# Computed mutants of a 63-residue minibinder against a phage HNHc domain protein

Target, HNHc domain containing protein from an uncultured Caudovirales phage: MKRTSFNDGEWTAAKFRSFVTGALRTATKRWPPKYKALKNAYIGRQTNEKTGKQAMHYRCAACDNEFVSNDVQVDHTSPAVDPAKGFVSWDVYVDRLFCEASNLQVLCLPCHKEKTAAEKLLRKKKL

Starting minibinder, the first baseline: QLEGMTADQIYDLAERMFMEYIDAMARAADSDDDDGDDADETVRAFQARMERMYDMAQALANQ

Here is the predicted structure of the unmutated complex.
């Protein structure tokens, strides 16, 4: 059984967890495997069709289309919290959050949105 | 300084500089003193420098 309240009862366990996971996600900002994921998705210089200028492009792992850097982001292929299981433990969360590059991918913004929506549906099936 | 370089040489240099940069960051990008910026923002800032080199190469090609 885990501790259920914090800050003299002002915070639930869920509030405390969100507070700590927020700090840990900030700590991953410069996690070196993210740079490796960006390198792995980088395809080189191409013409940006909207501007006519040369720009660096990346491949989306989901749709396989090519995008300029502002239209992509690094994504955990398996998220730090498994949507089916929820939060298991701090050790599991930290291990999944600070993953190796094999669990990181580059997605275009639309494909990332679709993935996030699908993960939310998995969480709701528990309700 | 890019003096005396052709447009193609400038494009190639920018590509090599980016690949060297991203490899170095993937090995030892940890700097607690450096900032709070994420990897995406850091890479985009370096990319912006390389894309300014592309603009210079394009200007040379138009001369």

Every structure and every effect on binding reported here was computed, not measured, and any of them could be mistaken.

The modelled site on the target combined helix residues K29, R30, P32, K34, Y35, K36, L38 and K39 with strand residues R45, G52, K53, Q54, A55, M56, Y58 and V72, and loop residues Y42, S69 and N70. It was therefore rich in positive charge, with greasy and aromatic patches between the charges.

The binder met it with two helices and the loop joining them. On helix 1, Y11 lay against the target's R45 and Q54, E15 hydrogen-bonded to Y42, F18 covered Y42 and M56, I22 sat on Y35 and K39, and D23 formed a salt bridge with K39. M25 and A26 also rested on Y35. In the loop, G36 and D38 reached K29. On helix 2, A39 and V43 lay near Y35, R44 and Q47 reached the S69 region, and M50, E51 and Y54 covered the strand around M56.

Each mutant below was built on the baseline of that moment, and its mutations were carried forward only if it replaced that baseline.

## 1. I22A/A39K

This mutant changed I22, in the middle of helix 1, and A39, at the start of helix 2. It was predicted to bind far worse, and the baseline stayed as it was. I22 had rested on the target's Y35 and K39; A22 came only marginally near P32. A39 had paired backbone to backbone with K29 and touched K34 and Y35, whereas K39 of the binder held no steady contact. The binder's F18 and Y21 picked up some new packing, but this did not compensate. A likely factor is size: alanine is too small to fill the space isoleucine had occupied.

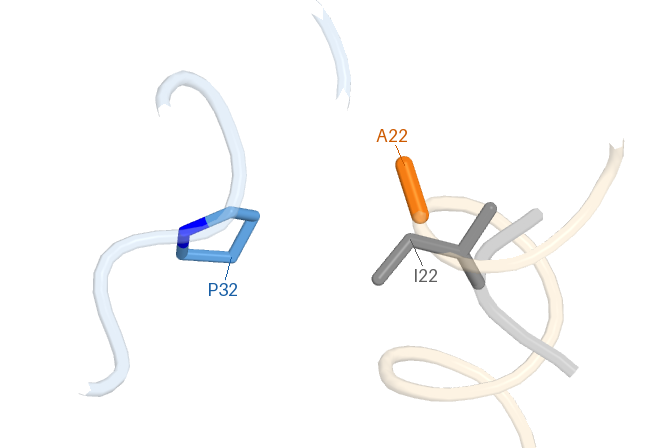
Close-up of I22A with the old binder laid onto the new pose, showing the old side chain in gray, the new one in orange and the target's P32 in blue. Here and below, any dashes link polar atoms that lie close in one sampled model; the text goes by what most predictions agree on, which may be fewer bonds.

## 2. D32Y/Q47R/Y54Q

One mutation fell in the loop (D32Y) and two on helix 2 (Q47R and Y54Q). The mutant scored far below the baseline, which was kept. D32 had only grazed the target's R30. Q47 had packed on M56 and Y58 and hydrogen-bonded to Y58 and S69, while Y54 had spread over R45, Q54, A55 and M56. The model could not place the mutant reliably, so its new contacts are unknown. Losing the aromatic ring of Y54 from this broad patch may have contributed, though the three mutations were not separated.

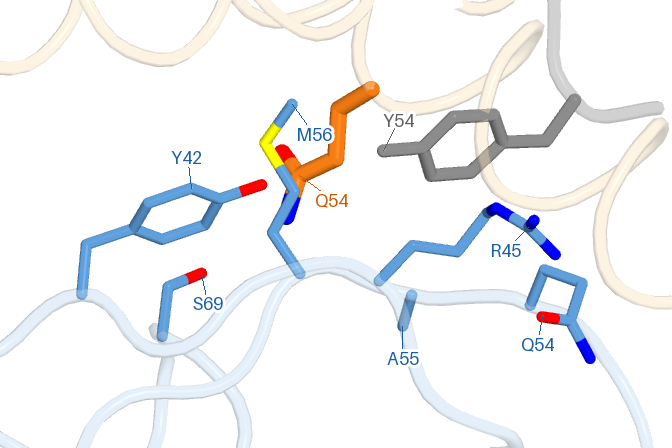
Close-up of Y54Q, with the mutant laid onto the earlier design's pose, near the target's Y42, R45, Q54, A55, M56 and S69.

## 3. I22D/D55Q

Here I22 on helix 1 became aspartate, and D55, near the end of helix 2, became glutamine. The combination was predicted to be severely damaging, and the baseline was unchanged. I22 had lain against the target's Y35 and K39, and D55 had come only slightly within reach of K53. No trustworthy placement emerged for the mutant. One plausible reason is that I22D put a charged, polar group where a greasy side chain had covered the ring of Y35; the part played by D55Q is unresolved.

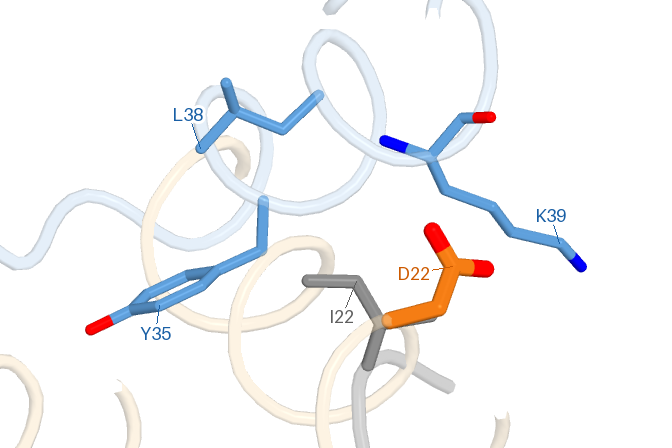
Close-up of I22D, with the mutant laid onto the earlier design's pose, near the target's Y35, L38 and K39.

## 4. E15Q/D38E

E15Q lay on helix 1 and D38E in the loop. Both are modest changes: the first removes a charge but keeps the length, and the second keeps the charge but adds length. Even so, the modelled interface deteriorated greatly, and the mutant was dropped. E15 had hydrogen-bonded to and packed against the target's Y42, and D38 had rested on K29. The mutant's pose was too uncertain to interpret, and the earlier contacts do not explain why such small changes cost so much.

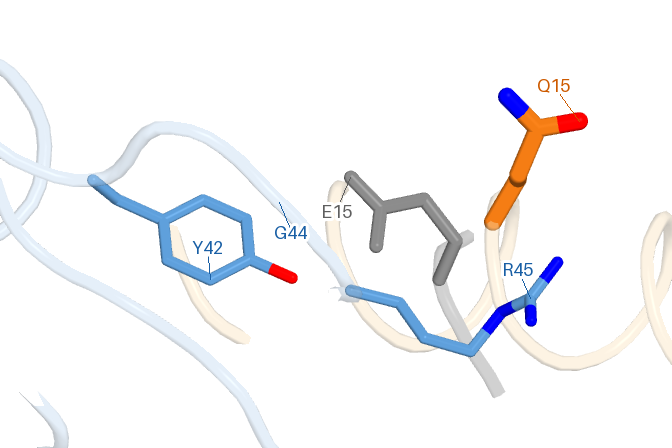
Close-up of E15Q, with the mutant laid onto the earlier design's pose, near the target's Y42, G44 and R45.

## 5. F18E/D23Q/A26G

All three mutations sat on the target-facing side of helix 1. Together they were predicted to be highly harmful, so none was carried forward. F18 had covered the target's Y42 and M56, D23 had formed a salt bridge with K39, and A26 had touched Y35 and K36. The model gave no dependable position for the replacements. A probable contributor is F18E, which swapped an aromatic side chain for a charged one beside the greasy M56, but D23Q also removed a charge that had been paired.

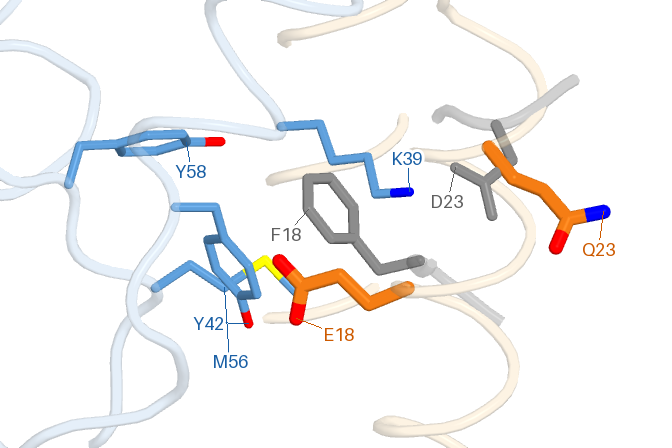
Close-up of F18E and D23Q, with the mutant laid onto the earlier design's pose, near the target's K39, Y42, M56 and Y58.

## 6. I22V/D23W

These neighboring helix 1 mutations trimmed I22 slightly and replaced the acidic D23 with a large aromatic residue. The mutant was predicted to bind far worse than the baseline, which remained in place. I22 had packed on the target's Y35 and K39, and D23 had held K39 through a salt bridge. Where the new side chains would settle could not be said with confidence. The loss of negative charge opposite K39 is a reasonable partial explanation, although I22V was not tested apart from it.

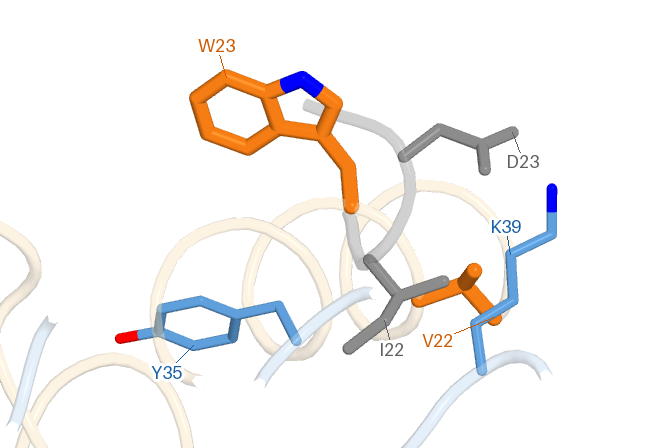
Close-up of I22V and D23W, with the mutant laid onto the earlier design's pose, near the target's Y35 and K39.

## 7. F18Y/A29G/A39P

This mutant altered F18 on helix 1, A29 in the loop and A39 at the start of helix 2. It scored above the baseline and replaced it, so all three mutations were carried forward. Y18 kept the packing of F18 on the target's Y42 and M56 and added a hydrogen bond to Y58. G29 made only slight contact with P32. P39 moved onto K29 and R30, giving up A39's backbone pairing with K29, while the binder's D40 gained a salt bridge with K29. Contacts from G36 to K29 and from V43 to L38 were lost. The added hydroxyl of Y18 probably suited this partly polar, partly aromatic spot, but the gain belongs to the combination.

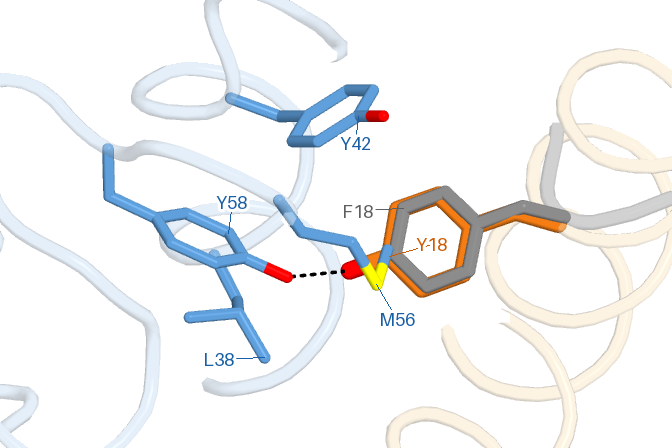
Close-up of F18Y near the target's L38, Y42, M56 and Y58.

## 8. I22Y/M25K/D38W

Two mutations fell on helix 1 (I22Y and M25K) and one in the loop (D38W). The outcome was a large predicted loss, and the baseline was retained. In it, I22 packed on the target's Y35 and K39, M25 on Y35, and D38 formed a salt bridge with K29. The mutant's own arrangement was not resolved with any certainty. D38W removed the negative charge facing K29, which may have hurt, but the other two mutations could equally have mattered.

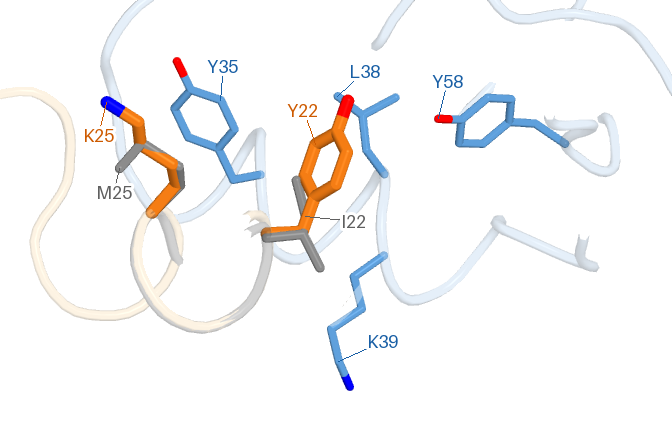
Close-up of I22Y and M25K near the target's Y35, L38, K39 and Y58.

## 9. M25F/Q47R

M25F sat late in helix 1, and Q47R in the middle of helix 2. The pair was predicted to be very damaging and was not kept. M25 had rested against the target's Y35. Q47 had touched M56 and S69 and hydrogen-bonded to Y58. The modelled pose was again too doubtful to show what replaced these contacts. Arginine brought a positive charge to a place where Q47's partners offered no negative one, a possible reason for the drop; M25F may have shared in it.

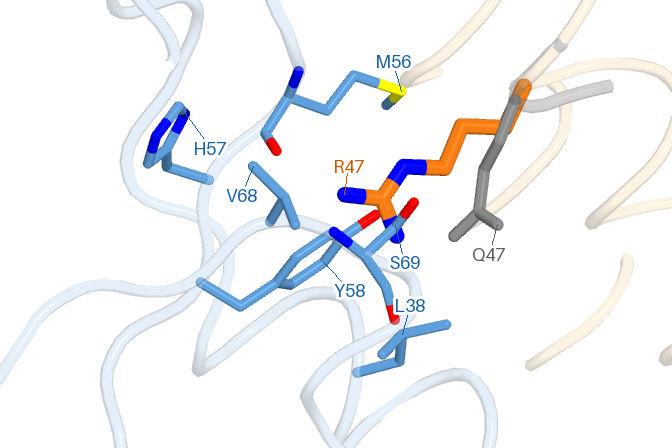
Close-up of Q47R, with the mutant laid onto the earlier design's pose, near the target's L38, M56, H57, Y58, V68 and S69.

## 10. A26P/V43A/R44Y

A26P lay on helix 1, while V43A and R44Y were neighbors on helix 2. The modelled interface deteriorated sharply, and the baseline held. A26 had packed on the target's Y35 and K36, V43 had also covered Y35, and R44 had skimmed S69 and N70. The mutant had no firmly predicted position. V43A left a smaller greasy surface for Y35, which may have weakened the fit, but the result cannot be divided among the three mutations.

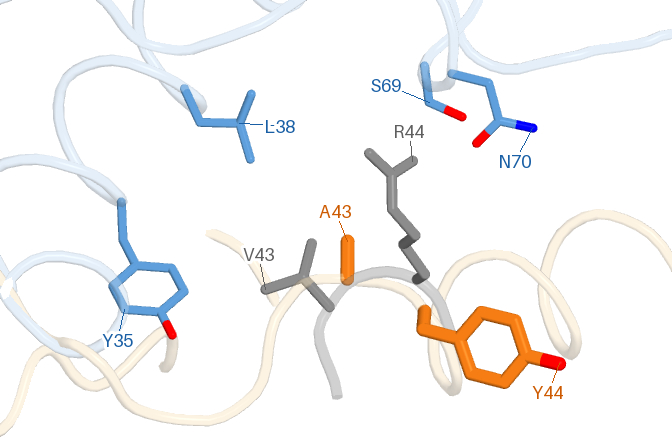
Close-up of V43A and R44Y, with the mutant laid onto the earlier design's pose, near the target's Y35, L38, S69 and N70.

## 11. Q47K/Y54L/D55Q

All three mutations were on helix 2, along the side facing the target's strands. The mutant scored far below the baseline and was set aside. Q47 had contacted M56, S69 and Y58; Y54 had covered R45, Q54, A55 and M56; and D55 had approached K53 only loosely. The replacements could not be located with confidence. Leucine is greasy but lacks tyrosine's ring and hydroxyl, so Y54L probably covered that mixed patch less well. Q47K and D55Q remain possible contributors.

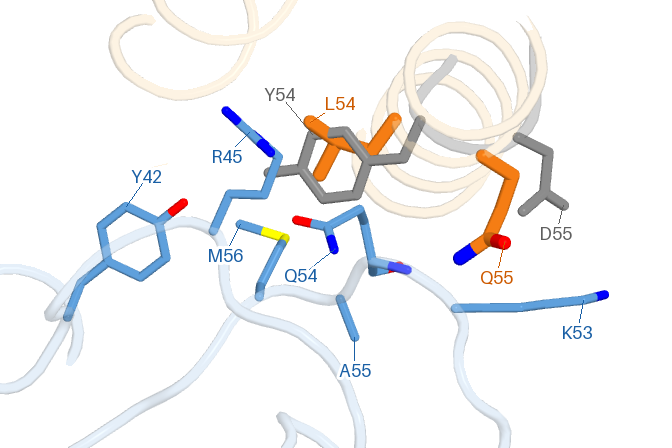
Close-up of Y54L and D55Q, with the mutant laid onto the earlier design's pose, near the target's Y42, R45, K53, Q54, A55 and M56.

## 12. Y11H/M25F/P39R

Y11H and M25F lay toward opposite ends of helix 1, and P39R opened helix 2. Their joint effect was predicted to be strongly harmful, leaving the baseline untouched. Y11 had packed on the target's R45 and Q54, M25 on Y35, and P39 on K29 and R30. The prediction did not settle on a credible arrangement for the mutant. P39R set a positive charge near two positive target residues, so repulsion is a likely contributor, though not an isolated one.

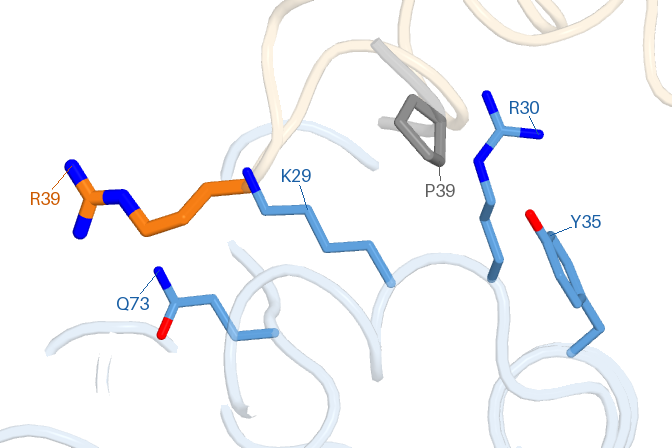
Close-up of P39R, with the mutant laid onto the earlier design's pose, near the target's K29, R30, Y35 and Q73.

## 13. D23T/M50H

D23T was on helix 1 and M50H on helix 2. The mutant was predicted to bind much worse, and neither mutation was kept. This time the contacts could be read. T23 still hydrogen-bonded to the target's K39, but the salt bridge was gone, and H50 still packed on M56 as M50 had. Elsewhere, P39's packing on K29, D40's salt bridge with K29 and V43's packing on Y35 were lost. A hydrogen bond from a neutral threonine probably replaced the charge pairing of D23 only in part.

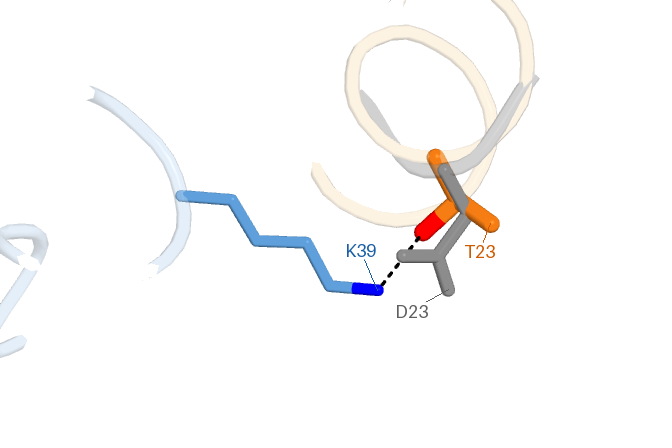
Close-up of D23T near the target's K39.

## 14. D23G/Q47R/E51Y

This mutant changed D23 on helix 1 together with Q47 and E51 on helix 2. It was predicted to be greatly disadvantageous, and the baseline was not replaced. D23 had bridged to the target's K39, Q47 had contacted M56, S69 and Y58, and E51 had packed on A55. No new contact could be assigned securely. Glycine has no side chain with which to answer the charge of K39, a probable part of the loss, but the changes on helix 2 cannot be excluded.

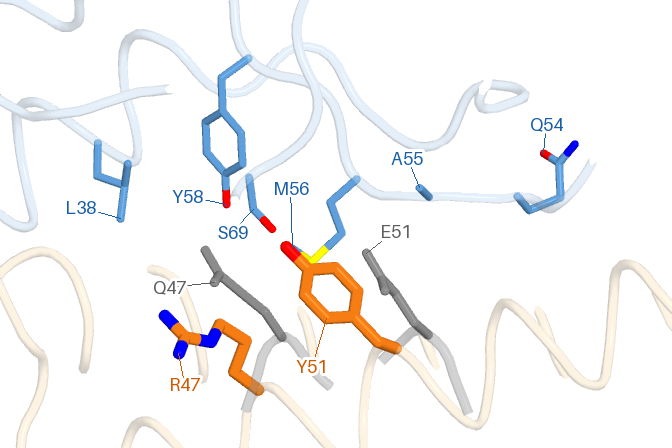
Close-up of Q47R and E51Y, with the mutant laid onto the earlier design's pose, near the target's L38, Q54, A55, M56, Y58 and S69.

## 15. D37W/D38E/P39D

Three consecutive residues were changed where the loop enters helix 2. The mutant scored far below the baseline and was rejected. W37 kept the backbone hydrogen bond to the target's R30 and added packing on A27. However, E38 lost D38's salt bridge with K29, D39 kept only a faint contact with R30 in place of P39's packing on K29 and R30, and the binder's D40 also lost its salt bridge with K29. The loss of charge pairing with K29 probably outweighed the tryptophan's new contact.

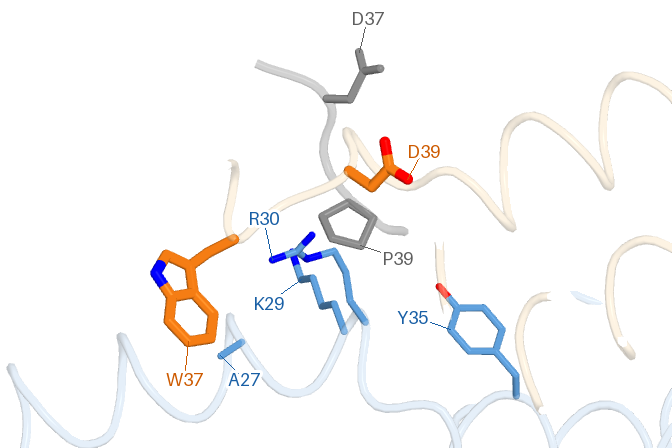
Close-up of D37W and P39D near the target's A27, K29, R30 and Y35.

## 16. D23N/M25F/T42Q

D23N and M25F were on helix 1, and T42Q was on helix 2. Together they were predicted to be very harmful, and the baseline stood. D23 had paired with the target's K39 and M25 had packed on Y35, while T42 had made no steady contact. The mutant's placement was not reliable enough to compare. Asparagine is close to aspartate in size but carries no charge, so the lost attraction to K39 is a plausible contributor alongside M25F.

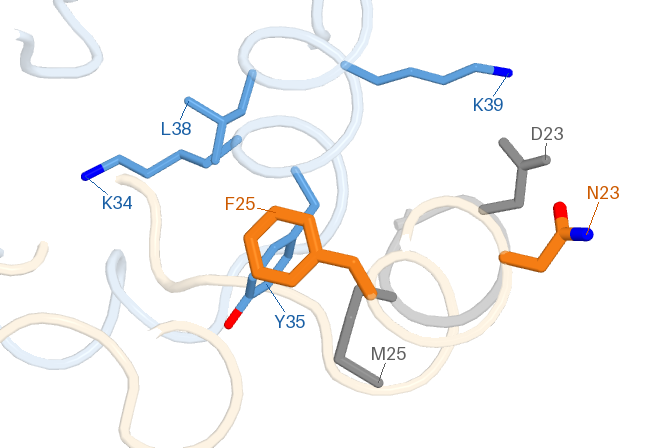
Close-up of D23N and M25F, with the mutant laid onto the earlier design's pose, near the target's K34, Y35, L38 and K39.

## 17. I22F/D23Q

Both mutations were adjacent on helix 1. The predicted effect was a large deterioration, so the baseline did not change. I22 had packed on the target's Y35 and K39, and D23 had formed its salt bridge with K39. The model offered no convincing pose to show where F22 and Q23 would go. Phenylalanine is greasy like isoleucine but bulkier, and may not have fitted the same space; D23Q, which removed the charge, is an equally open explanation.

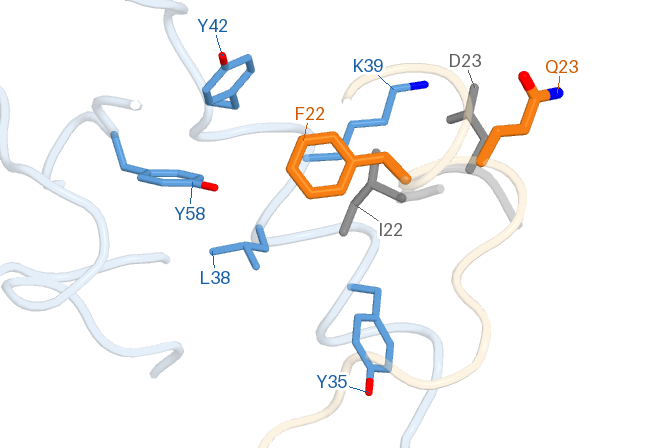
Close-up of I22F and D23Q, with the mutant laid onto the earlier design's pose, near the target's Y35, L38, K39, Y42 and Y58.

## 18. A28D/D35E/T42R

A28D was near the end of helix 1, D35E in the loop and T42R on helix 2. This mutant was predicted to be advantageous and became the baseline, carrying all three mutations forward. Residue 28 stayed at the margin of the target's P32 before and after, and residues 35 and 42 made no steady contact in either state. The contacts therefore do not explain the improvement, nor do they show which mutation mattered.

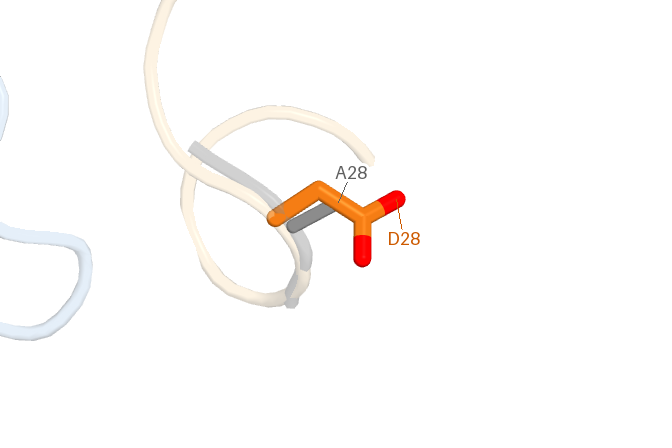
Close-up of A28D, with no target residue close enough to be drawn.

## 19. D37E/M50I

D37E was in the loop and M50I on helix 2. The modelled interface improved, and both mutations entered the baseline. E37, like D37 before it, had no steady contact. I50 kept M50's packing on the target's M56, one greasy side chain replacing another. The binder's unchanged D55 gained a salt bridge with K53, and this pairing of opposite charges may account for part of the gain. Neither mutation can be credited alone.

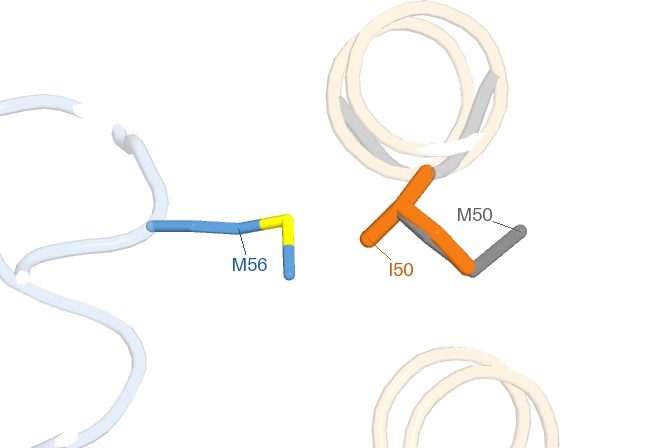
Close-up of M50I near the target's M56.

## Final design

The last baseline was the best design overall, and it was predicted to bind far better than the start. It carried F18Y, A28D, A29G, D35E, D37E, A39P, T42R and M50I.

Final minibinder: QLEGMTADQIYDLAERMYMEYIDAMARDGDSDDDEGEDPDERVRAFQARIERMYDMAQALANQ

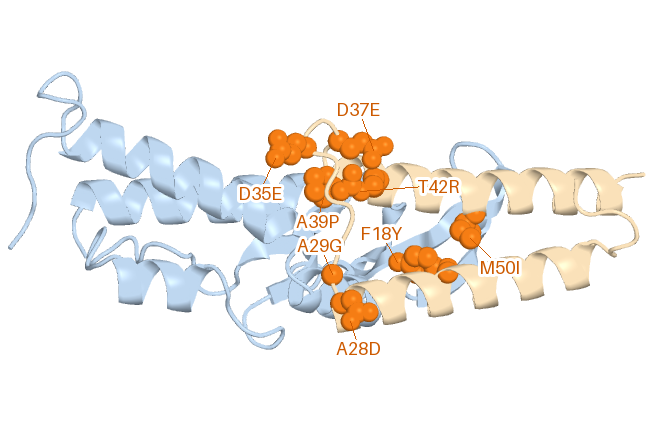
The whole final complex, with the target in pale blue, the binder in pale orange and the side chains that differ from the start as orange spheres.

## What this target wants from a binder

The predictions favored a binder that answers the target's positive charges with acids and covers its greasy and aromatic patches with closely fitting side chains. On helix 1, position 23 called most consistently for aspartate opposite K39: every replacement tried was neutral, and every mutant containing one fared far worse, though always alongside other changes. In the loop, D38 facing K29 followed the same pattern, and even glutamate was not tolerated in the combinations tried. In the final model, D55 also paired with K53.

Position 22 favored isoleucine against Y35 and K39. Smaller, larger and charged replacements all appeared in failed mutants. M25 beside it did no better as phenylalanine or lysine. Position 18 favored an aromatic residue, with tyrosine present in an improved design and glutamate in a failed one. On helix 2, Y54 suited the patch formed by R45, Q54, A55 and M56 better than glutamine or leucine appeared to. Q47 seemed best left neutral and polar, since lysine and arginine appeared only in failures. Position 50 accepted isoleucine against M56.

At position 39, proline accompanied an improvement, whereas lysine, arginine and aspartate accompanied losses, so charge alone does not settle the choice there. The gain from A28D, D35E and T42R is a reminder that residues with little or no contact can still matter, for reasons the contacts do not reveal. Above all, the predictions advise against placing positive charge near K29 and R30, removing the acid opposite K39, or disturbing the packing on Y35. Because nearly every result came from combined mutations, each of these preferences remains an inference to be tested one mutation at a time.